User: The target is acylphosphatase from Desulfurispirillum indicum.

Target sequence: MQTLCYIVRGKVQGVGFRYFVHGVAQAMGIAGTVENLPDGSVRIYACLDEADQATFKARVAAGPPLSRVDEIEERKVQAHAFEGFRIVG

Starting minibinder: NKRRRKSIEEIKYWIEWYKGWKKYLKKELEENLENGPDPEKRKELEKELKEVEDYIEEFEEELEELQ

Folding the sequences together gives this model.
């Protein structure tokens, strides 16, 4: 179980992307957060096992119909405990 | 990963998905009113709600044309 930070760039705000990510996380049992950033990107914190990382990233990259994911930056961050998965901004 | 021609089933799926997003936004707006207003968050939620309503209309019109 690790905490990962994803920065998702593209046409990802105003298209339901955060709600989409919330649905993916709920389906996979992943705790964390998702947030719109001022530069137009979306930031995701996710606590997941290594076995789930590729699946989660692939599902996030798919996005809802009106989105376009151009880039996903991924890095490991300091471990953090989250209660469920929340959209925080 | 190339997009194929949309099917009636695919359009119906995304309409229900957008309705779910609309329901989520309505809950968020209601909670904003109950838990003390944040005017900037309220404006953002109202804008998103308008956008999702427009998307639903567009998909529903497309579905009607295919049926």
């Amino acid at each position: 179980m690790q905490t990962l930070c994803y920065i998702v760039r593209g046409k990802v705000q105003g298209v339901g992307f955060r709600y989409f990510v919330h649905g993916v996380a709920q389906a996979m049992g992943i705790a964390g957060t998702v947030e719109n950033l001022p530069d137009g990107s979306v930031r995701i914190y996710a606590c997941l096992d290594e076995a789930d990382q590729a699946t989660f990233k692939a599902r996030v990259a798919a996005g809802p119909p009106l989105s376009r994911v151009d880039e996903i930056e991924e890095r490991k961050v300091q471990a953090h405990a989250f209660e469920g998965f929340r959209i925080v901004g | 990963n190339k997009r194929r021609r949309k099917s009636i089933e695919e359009i119906k799926y995304w309409i229900e998905w957008y309705k779910g997003w609309k329901k989520y936004l309505k809950k968020e707006l209601e909670e904003n009113l109950e838990n003390g207003p944040d005017p900037e968050k309220r404006k953002e939620l109202e804008k998103e709600l308008k956008e999702v309503e427009d998307y639903i209309e567009e998909f529903e019109e497309e579905l009607e044309e295919l049926q």

All structures and binding outcomes here are computed rather than measured.

In the first trial, would you expect W21Y to destabilise the complex?

Expert: No, the complex is predicted to be stabilised, so W21Y is kept. In the binder's first helix, Trp21 lies against target Gly14, Val15, Gly16 and Tyr19, while the smaller Tyr21 keeps Gly16 and Tyr19. Binder Glu48 loses its salt bridge to target Arg18, but binder Tyr18 and Lys41 gain hydrogen bonds to the backbone of target Leu66 and Gly89, respectively. The slimmer ring may let the binder settle more comfortably.

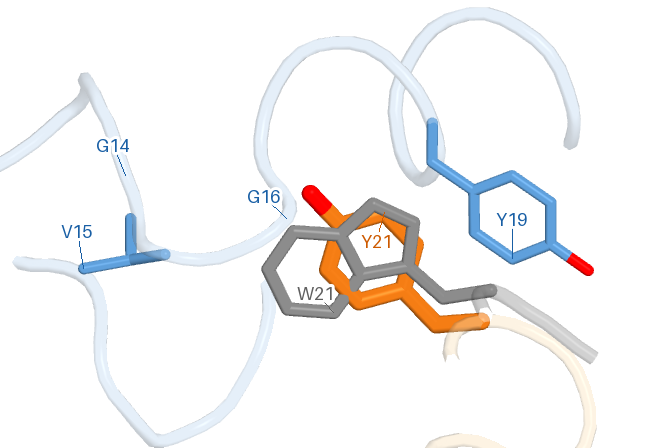
W21Y, with the old side chain gray, the new one orange, and target Gly14, Val15, Gly16 and Tyr19 blue. These views use one predicted model apiece and draw its polar contacts as dashes; the text follows the consensus of the predictions, so the two can differ.

User: Do W17M and E51D together weaken or strengthen binding?

Expert: They weaken predicted binding and are dropped. Binder Trp17, in the first helix, spans target Gly16, Tyr19, Phe20 and Pro64, whereas methionine reaches only Tyr19. In the second helix, Asp51 gives up the glutamate's faint contact with target Gly14. Both newly gained hydrogen bonds vanish, as does binder Tyr18's packing against target Leu66. Losing the broad ring is the likelier cause, though the replacements come as a pair.

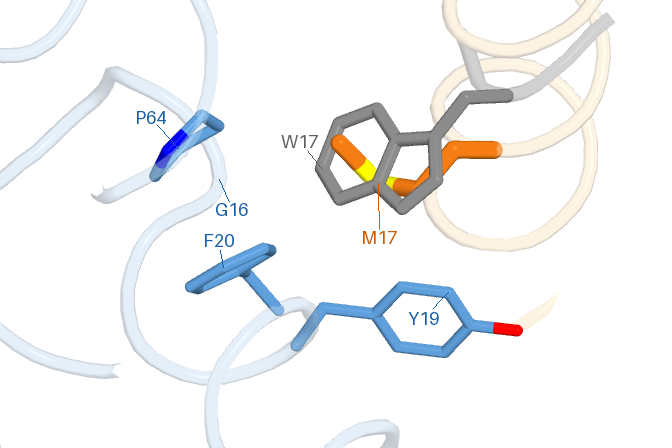
W17M beside target Gly16, Tyr19, Phe20 and Pro64.

User: Should Y18R be avoided?

Expert: Yes, predicted binding drops sharply. In the best design so far, binder Tyr18 rests on target Pro65 and Leu66 and hydrogen-bonds to the Leu66 backbone. With arginine, the binder cannot be placed reliably. A flexible, charged side chain is probably a poor substitute for a flat ring on this nonpolar loop.

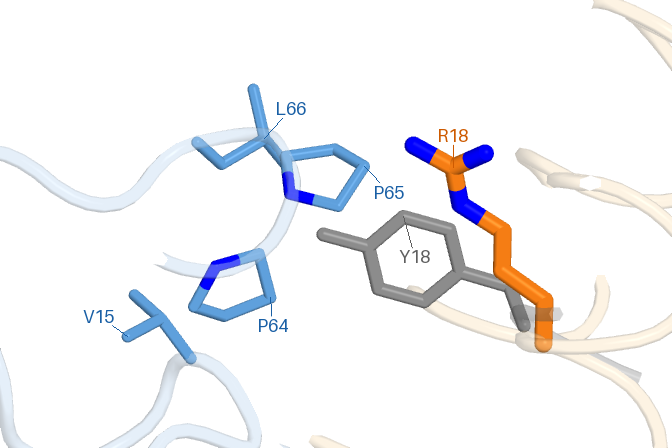
Y18R near target Val15, Pro64, Pro65 and Leu66.

User: Does the variant with N1S and E51V bind more tightly than the best design so far?

Expert: Yes, more tightly by prediction, and both replacements carry forward. The binder's first residue makes no lasting target contact as asparagine or serine. Binder Glu51 grazes target Gly14, and Val51 brushes Leu66 as well. Trading a charge for a nonpolar group beside that leucine may help, but the contacts are light and neither replacement is tested alone.

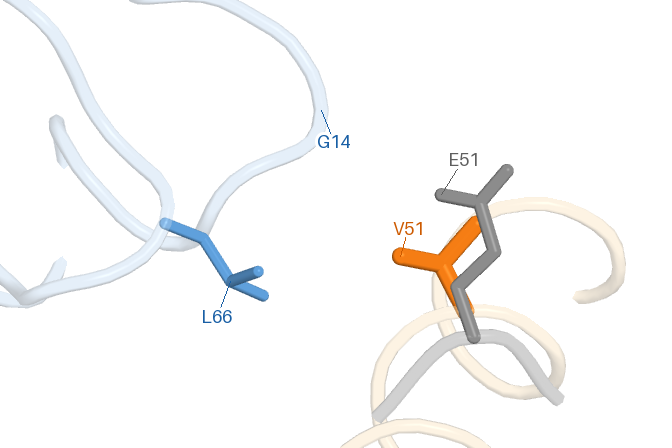
E51V beside target Gly14 and Leu66.

User: How would W17H with Y55D change the binder's engagement with the target?

Expert: Predicted engagement weakens greatly, and no dependable binding arrangement emerges. Histidine offers a smaller, more polar ring where binder Trp17 covers the patch around target Tyr19 and Phe20. Aspartate puts a charge where Tyr55, in the binder's second helix, leans on target Leu66. Either could plausibly undo the nonpolar packing.

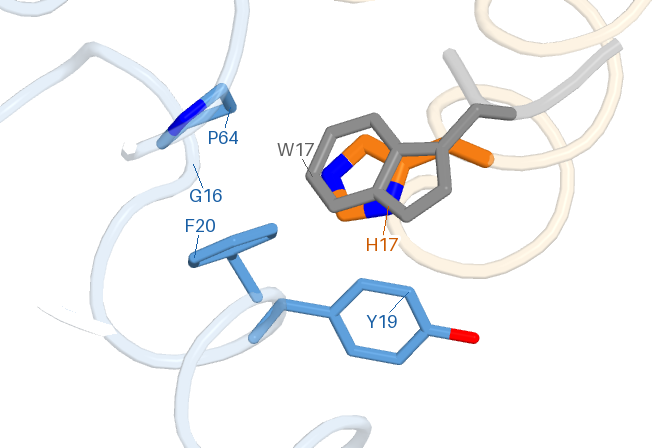
W17H near target Gly16, Tyr19, Phe20 and Pro64.

User: Does W17A alone represent an improvement in binding?

Expert: No, it is a large predicted regression, with no convincing placement of the binder. Alanine's methyl group cannot reproduce tryptophan's reach across target Gly16, Tyr19, Phe20 and Pro64. As the only replacement here, it points to binder Trp17 as an anchor.

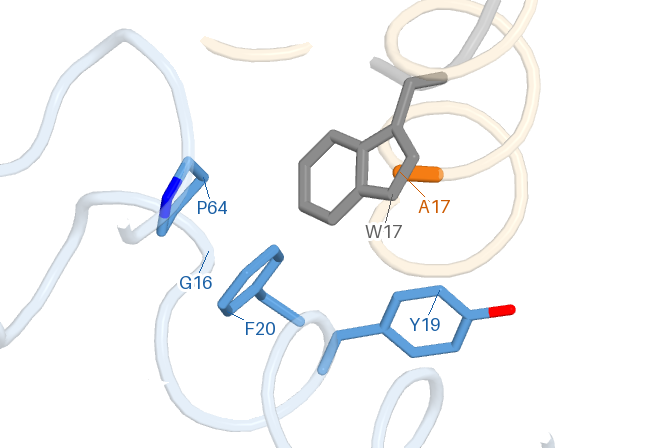
W17A with target Gly16, Tyr19, Phe20 and Pro64.

User: Would you expect W17L with Y21F to destabilise the complex?

Expert: Yes, the complex is likely much less stable, and its modelled geometry becomes uncertain. Leucine keeps binder position 17 nonpolar but lacks tryptophan's broad face. Phe21 retains the ring that meets target Gly16 and Tyr19, without the hydroxyl. Given the alanine result, losing Trp17 could be enough, so this says little about Phe21.

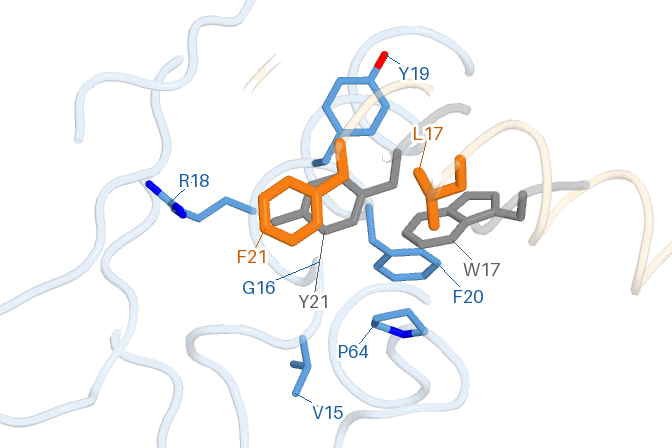
W17L and Y21F near target Gly16, Tyr19, Phe20 and Pro64.

User: Do Y18L and Y24L weaken or strengthen binding?

Expert: They weaken it severely in the prediction, leaving no trustworthy docked structure. Leucine at binder position 18 has neither the ring that covers target Pro65 and Leu66 nor a hydroxyl for hydrogen bonding. Farther along the same helix, Leu24 replaces a ring resting against target Tyr19 and Ile87. Nonpolar character alone seems insufficient for at least one of these positions.

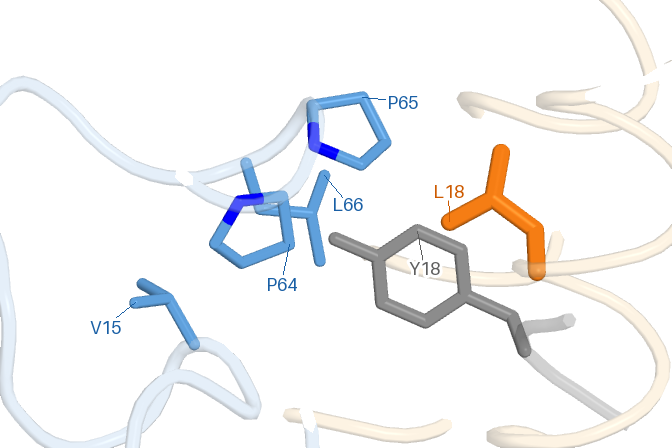
Y18L near target Val15, Pro64, Pro65 and Leu66.

User: Should V52A be avoided?

Expert: Not necessarily; it is predicted to be about neutral, and it is not carried forward. Neither valine nor alanine at this spot in the binder's second helix holds a target contact. Hydrogen bonds appear from the binder's Gly20 backbone to target Tyr19 and from binder Tyr21 to the target's Gly16 backbone, without an evident benefit.

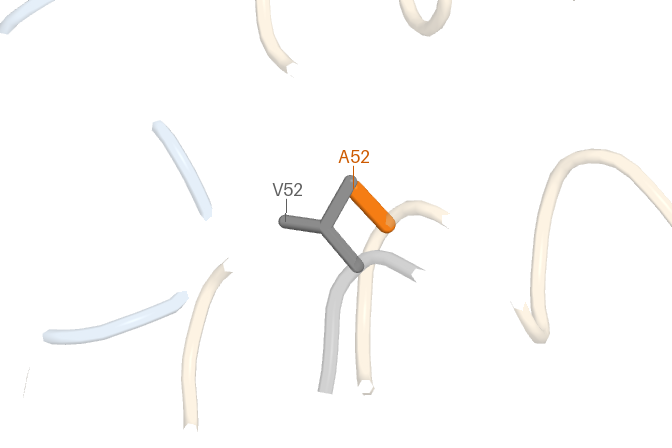
V52A, with no target residue close enough to draw.

User: Does the variant with G20D, Y55F and E57K bind more tightly than the best design so far?

Expert: Yes, it is expected to bind more tightly, and all three are kept. Binder Tyr55 contacts target Leu66, while Phe55 adds Pro65, so a ring without a hydroxyl may suit this nonpolar loop. Binder Asp20 only skims target Tyr19, as glycine does, and position 57 has no stable target contact either way. Binder Lys41 loses its hydrogen bond to target Gly89. Phe55 offers the clearest explanation, but its share cannot be separated out.

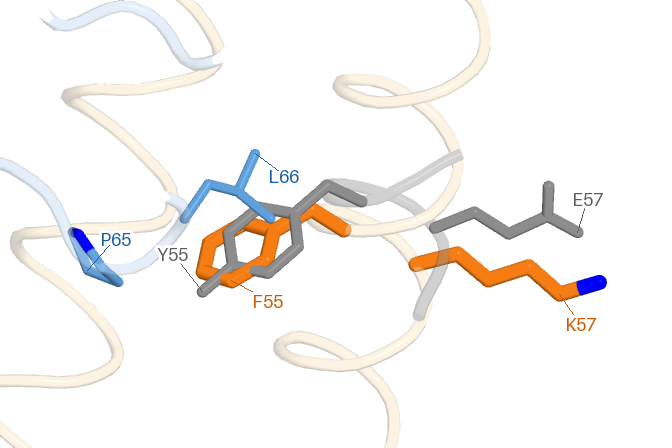
Y55F and E57K, with target Pro65 and Leu66.

User: How would Y21V change engagement with the target?

Expert: It weakens modelled engagement considerably. Binder Tyr21 touches both target Gly16 and Tyr19, but valine keeps only Tyr19. The salt bridge from binder Glu48 to target Arg18 returns without rescuing the design. Since tryptophan and tyrosine both reach Gly16, this position probably needs a ring that can lie against the glycine's exposed backbone.

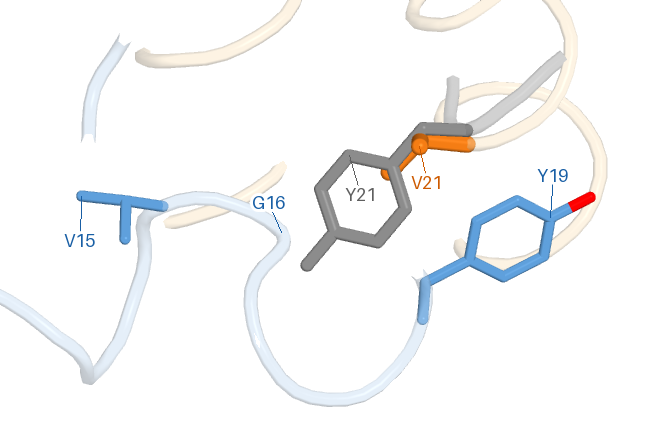
Y21V beside target Val15, Gly16 and Tyr19.

User: Do K41S, E48I and V51S represent an improvement?

Expert: No, they are a major computed regression. All sit in the binder's second helix. Ser41 and Ser51 lose light contacts with target Gly89 and Leu66, respectively, while Ile48 still meets target Gly14 as glutamate does. Binder Tyr21 even gains a hydrogen bond to the target's Gly16 backbone. These modest contact changes do not explain so large a decline.

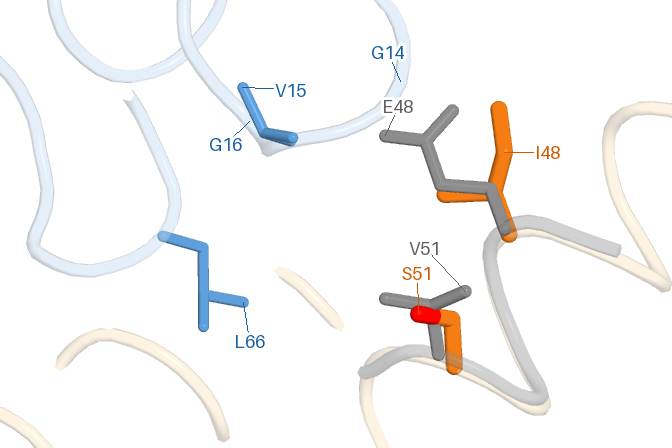
E48I and V51S near target Gly14, Val15, Gly16 and Leu66.

User: Would you expect N32S to destabilise the complex?

Expert: No, predicted stability stays about the same, and Asn32 remains. This position in the binder's first helix has no persistent target contact with either residue, so exchanging small polar side chains probably matters little.

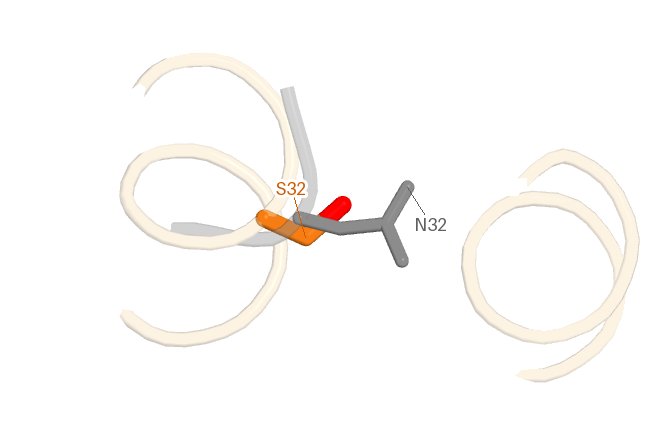
N32S, with no target residue near enough to show.

User: Does Y24P weaken or strengthen binding?

Expert: It weakens predicted binding dramatically. Binder Tyr24 bridges target Tyr19 and the strand residue Ile87, and proline keeps only Tyr19. Proline also lacks the backbone NH that helical hydrogen bonding requires, so the cost may reflect a disturbed helix as well as lost packing.

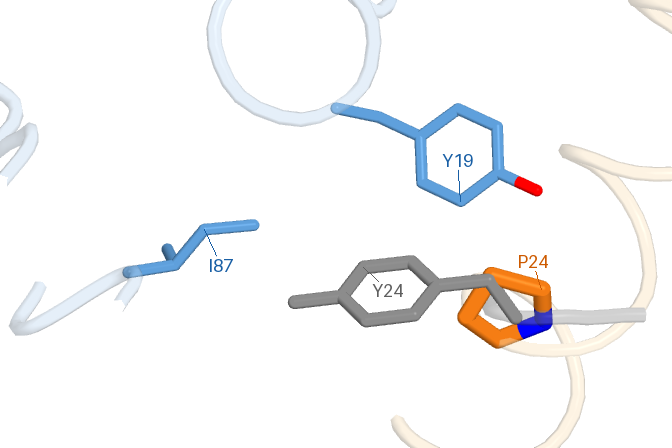
Y24P beside target Tyr19 and Ile87.

User: Should the combination of Y18F, Y24F and E48G be avoided?

Expert: Yes, expected binding falls steeply, and the binder's position becomes unclear. In the best design so far, binder Tyr18 hydrogen-bonds to the backbone of target Val15 and Leu66, which phenylalanine's side chain cannot do. Phe24 also lacks a hydroxyl, although Tyr24 shows only packing. Gly48 removes the side chain resting on target Gly14 and may loosen the binder's helix. The Tyr18 hydroxyl is a plausible factor, but it is not isolated.

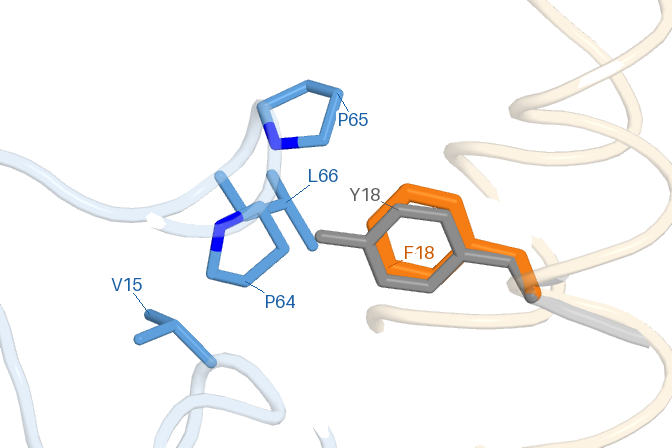
Y18F near target Val15, Pro64, Pro65 and Leu66, with the variant laid onto the earlier design's pose.

User: Does the variant with E48D and F55L bind more tightly than the best design so far?

Expert: No, far less tightly, according to the prediction. The shorter binder Asp48 hardly reaches target Gly14, and Leu55 keeps target Leu66 but loses Pro65. Binder Phe59 picks up that proline, yet binder Trp17 leaves target Gly16 and binder Tyr18 stops packing against Leu66. Smaller side chains on the second helix may thus unsettle the anchors on the first.

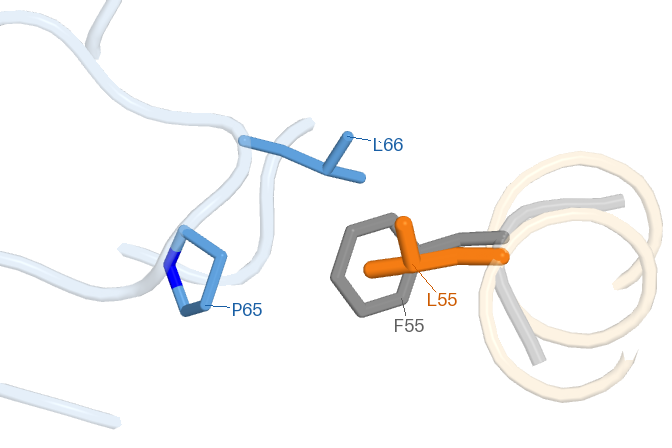
F55L beside target Pro65 and Leu66.

User: How would W14I, Y21L and Y24M change engagement?

Expert: They weaken predicted engagement substantially, and the binder shifts. Binder Trp14 covers target Phe20, Pro64 and Pro65, whereas Ile14 sits on Pro65 and Leu66. Binder Leu21 loses target Gly16, and Met24 loses Ile87 and only grazes Tyr19.

Binder Tyr13 and Trp17 now meet target Pro65, and binder Tyr18 packs against Val15. However, Trp17 leaves target Tyr19, Tyr18 loses its hydrogen bond to Leu66, and binder Glu48 leaves Gly14. Together, the replaced rings appear to hold the helix in register.

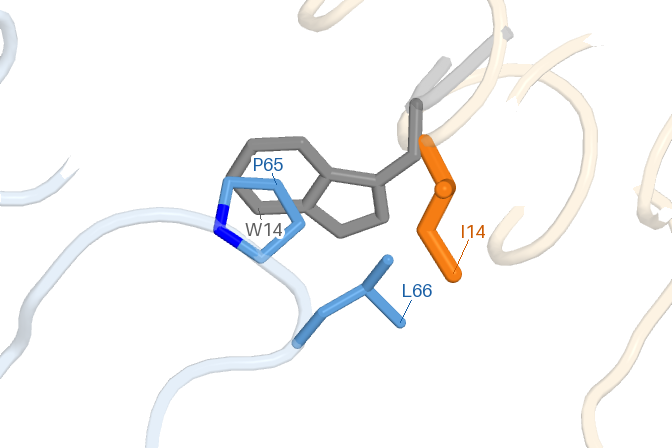
W14I near target Pro65 and Leu66, with the old binder laid onto the new pose.

User: Does K41V with E48D represent an improvement?

Expert: No, it is a predicted regression. Binder Val41 loses lysine's slight contact with target Gly89, while Asp48 still rests on target Gly14, so the contacts explain little. The decline is milder than with E48D and F55L, which hints that Leu55 contributes to that larger loss.

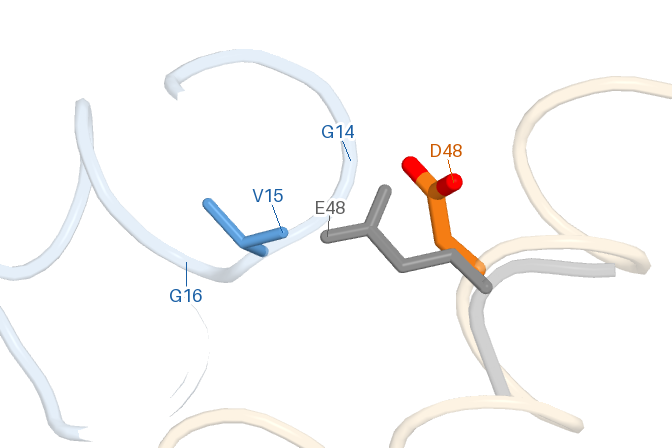
E48D beside target Gly14, Val15 and Gly16.

User: Would you expect Y21S, E48H and V51F to destabilise the complex?

Expert: Yes, it is likely strongly destabilised, with no credible binding pose. Ser21 removes the binder's ring against target Gly16 and Tyr19, echoing the valine trial. His48 and Phe51 add bulk where the binder approaches target Gly14 and Leu66, and might crowd those loops. Their separate effects are unknown.

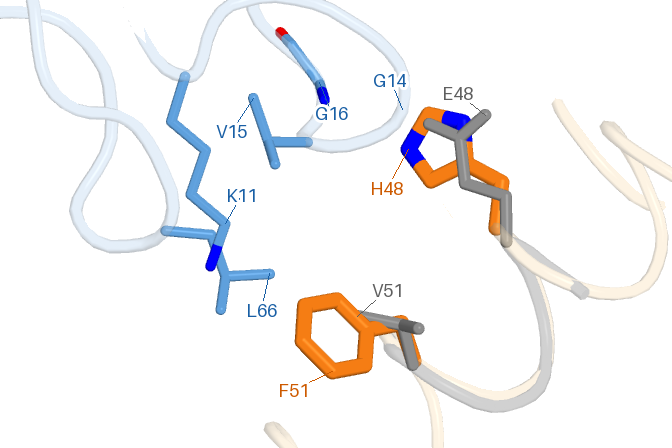
E48H and V51F near target Lys11, Gly14 and Leu66, with the variant laid onto the earlier design's pose.

User: Which design is best overall, and what does this target want from a binder?

Expert: The best carries N1S, G20D, W21Y, E51V, Y55F and E57K. It is predicted to bind far better than the start, with a confidently modelled interface.

Final sequence: SKRRRKSIEEIKYWIEWYKDYKKYLKKELEENLENGPDPEKRKELEKELKVVEDFIKEFEEELEELQ

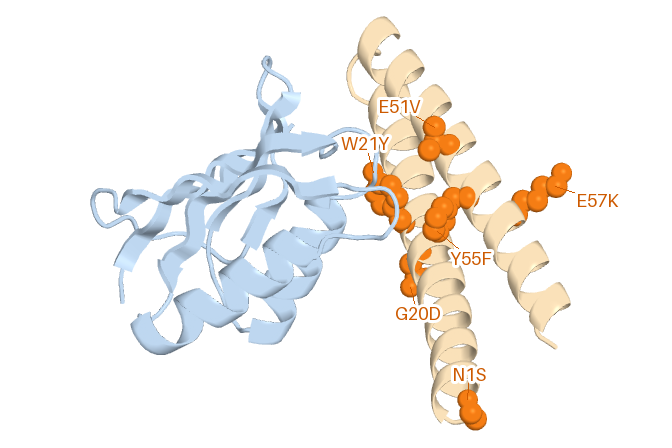
The final complex, with the target pale blue, the binder pale orange and side chains that differ from the start as orange spheres.

The predictions favor a row of aromatic side chains on the binder's first helix. Trp17 supplies a broad face across target Gly16, Tyr19, Phe20 and Pro64. Tyr18 combines packing on target Pro65 and Leu66 with hydrogen bonds to the Val15 and Leu66 backbone. At binder position 21, against target Gly16 and Tyr19, tyrosine is preferred to tryptophan and strongly preferred to valine. Binder Trp14, on target Phe20, Pro64 and Pro65, and binder Tyr24, on target Tyr19 and Ile87, complete the row, though the evidence for their rings is less direct.

On the binder's second helix, the predictions favor Phe55 against target Pro65 and Leu66, Val51 nearby, and Glu48 against target Gly14, although these positions only ever change alongside others. Binder positions 32 and 52 tolerate the small replacements tried. The predictions argue against swapping the interface rings for small, aliphatic or charged side chains, putting proline in the binding helix, or counting on a salt bridge to make up for lost aromatic packing.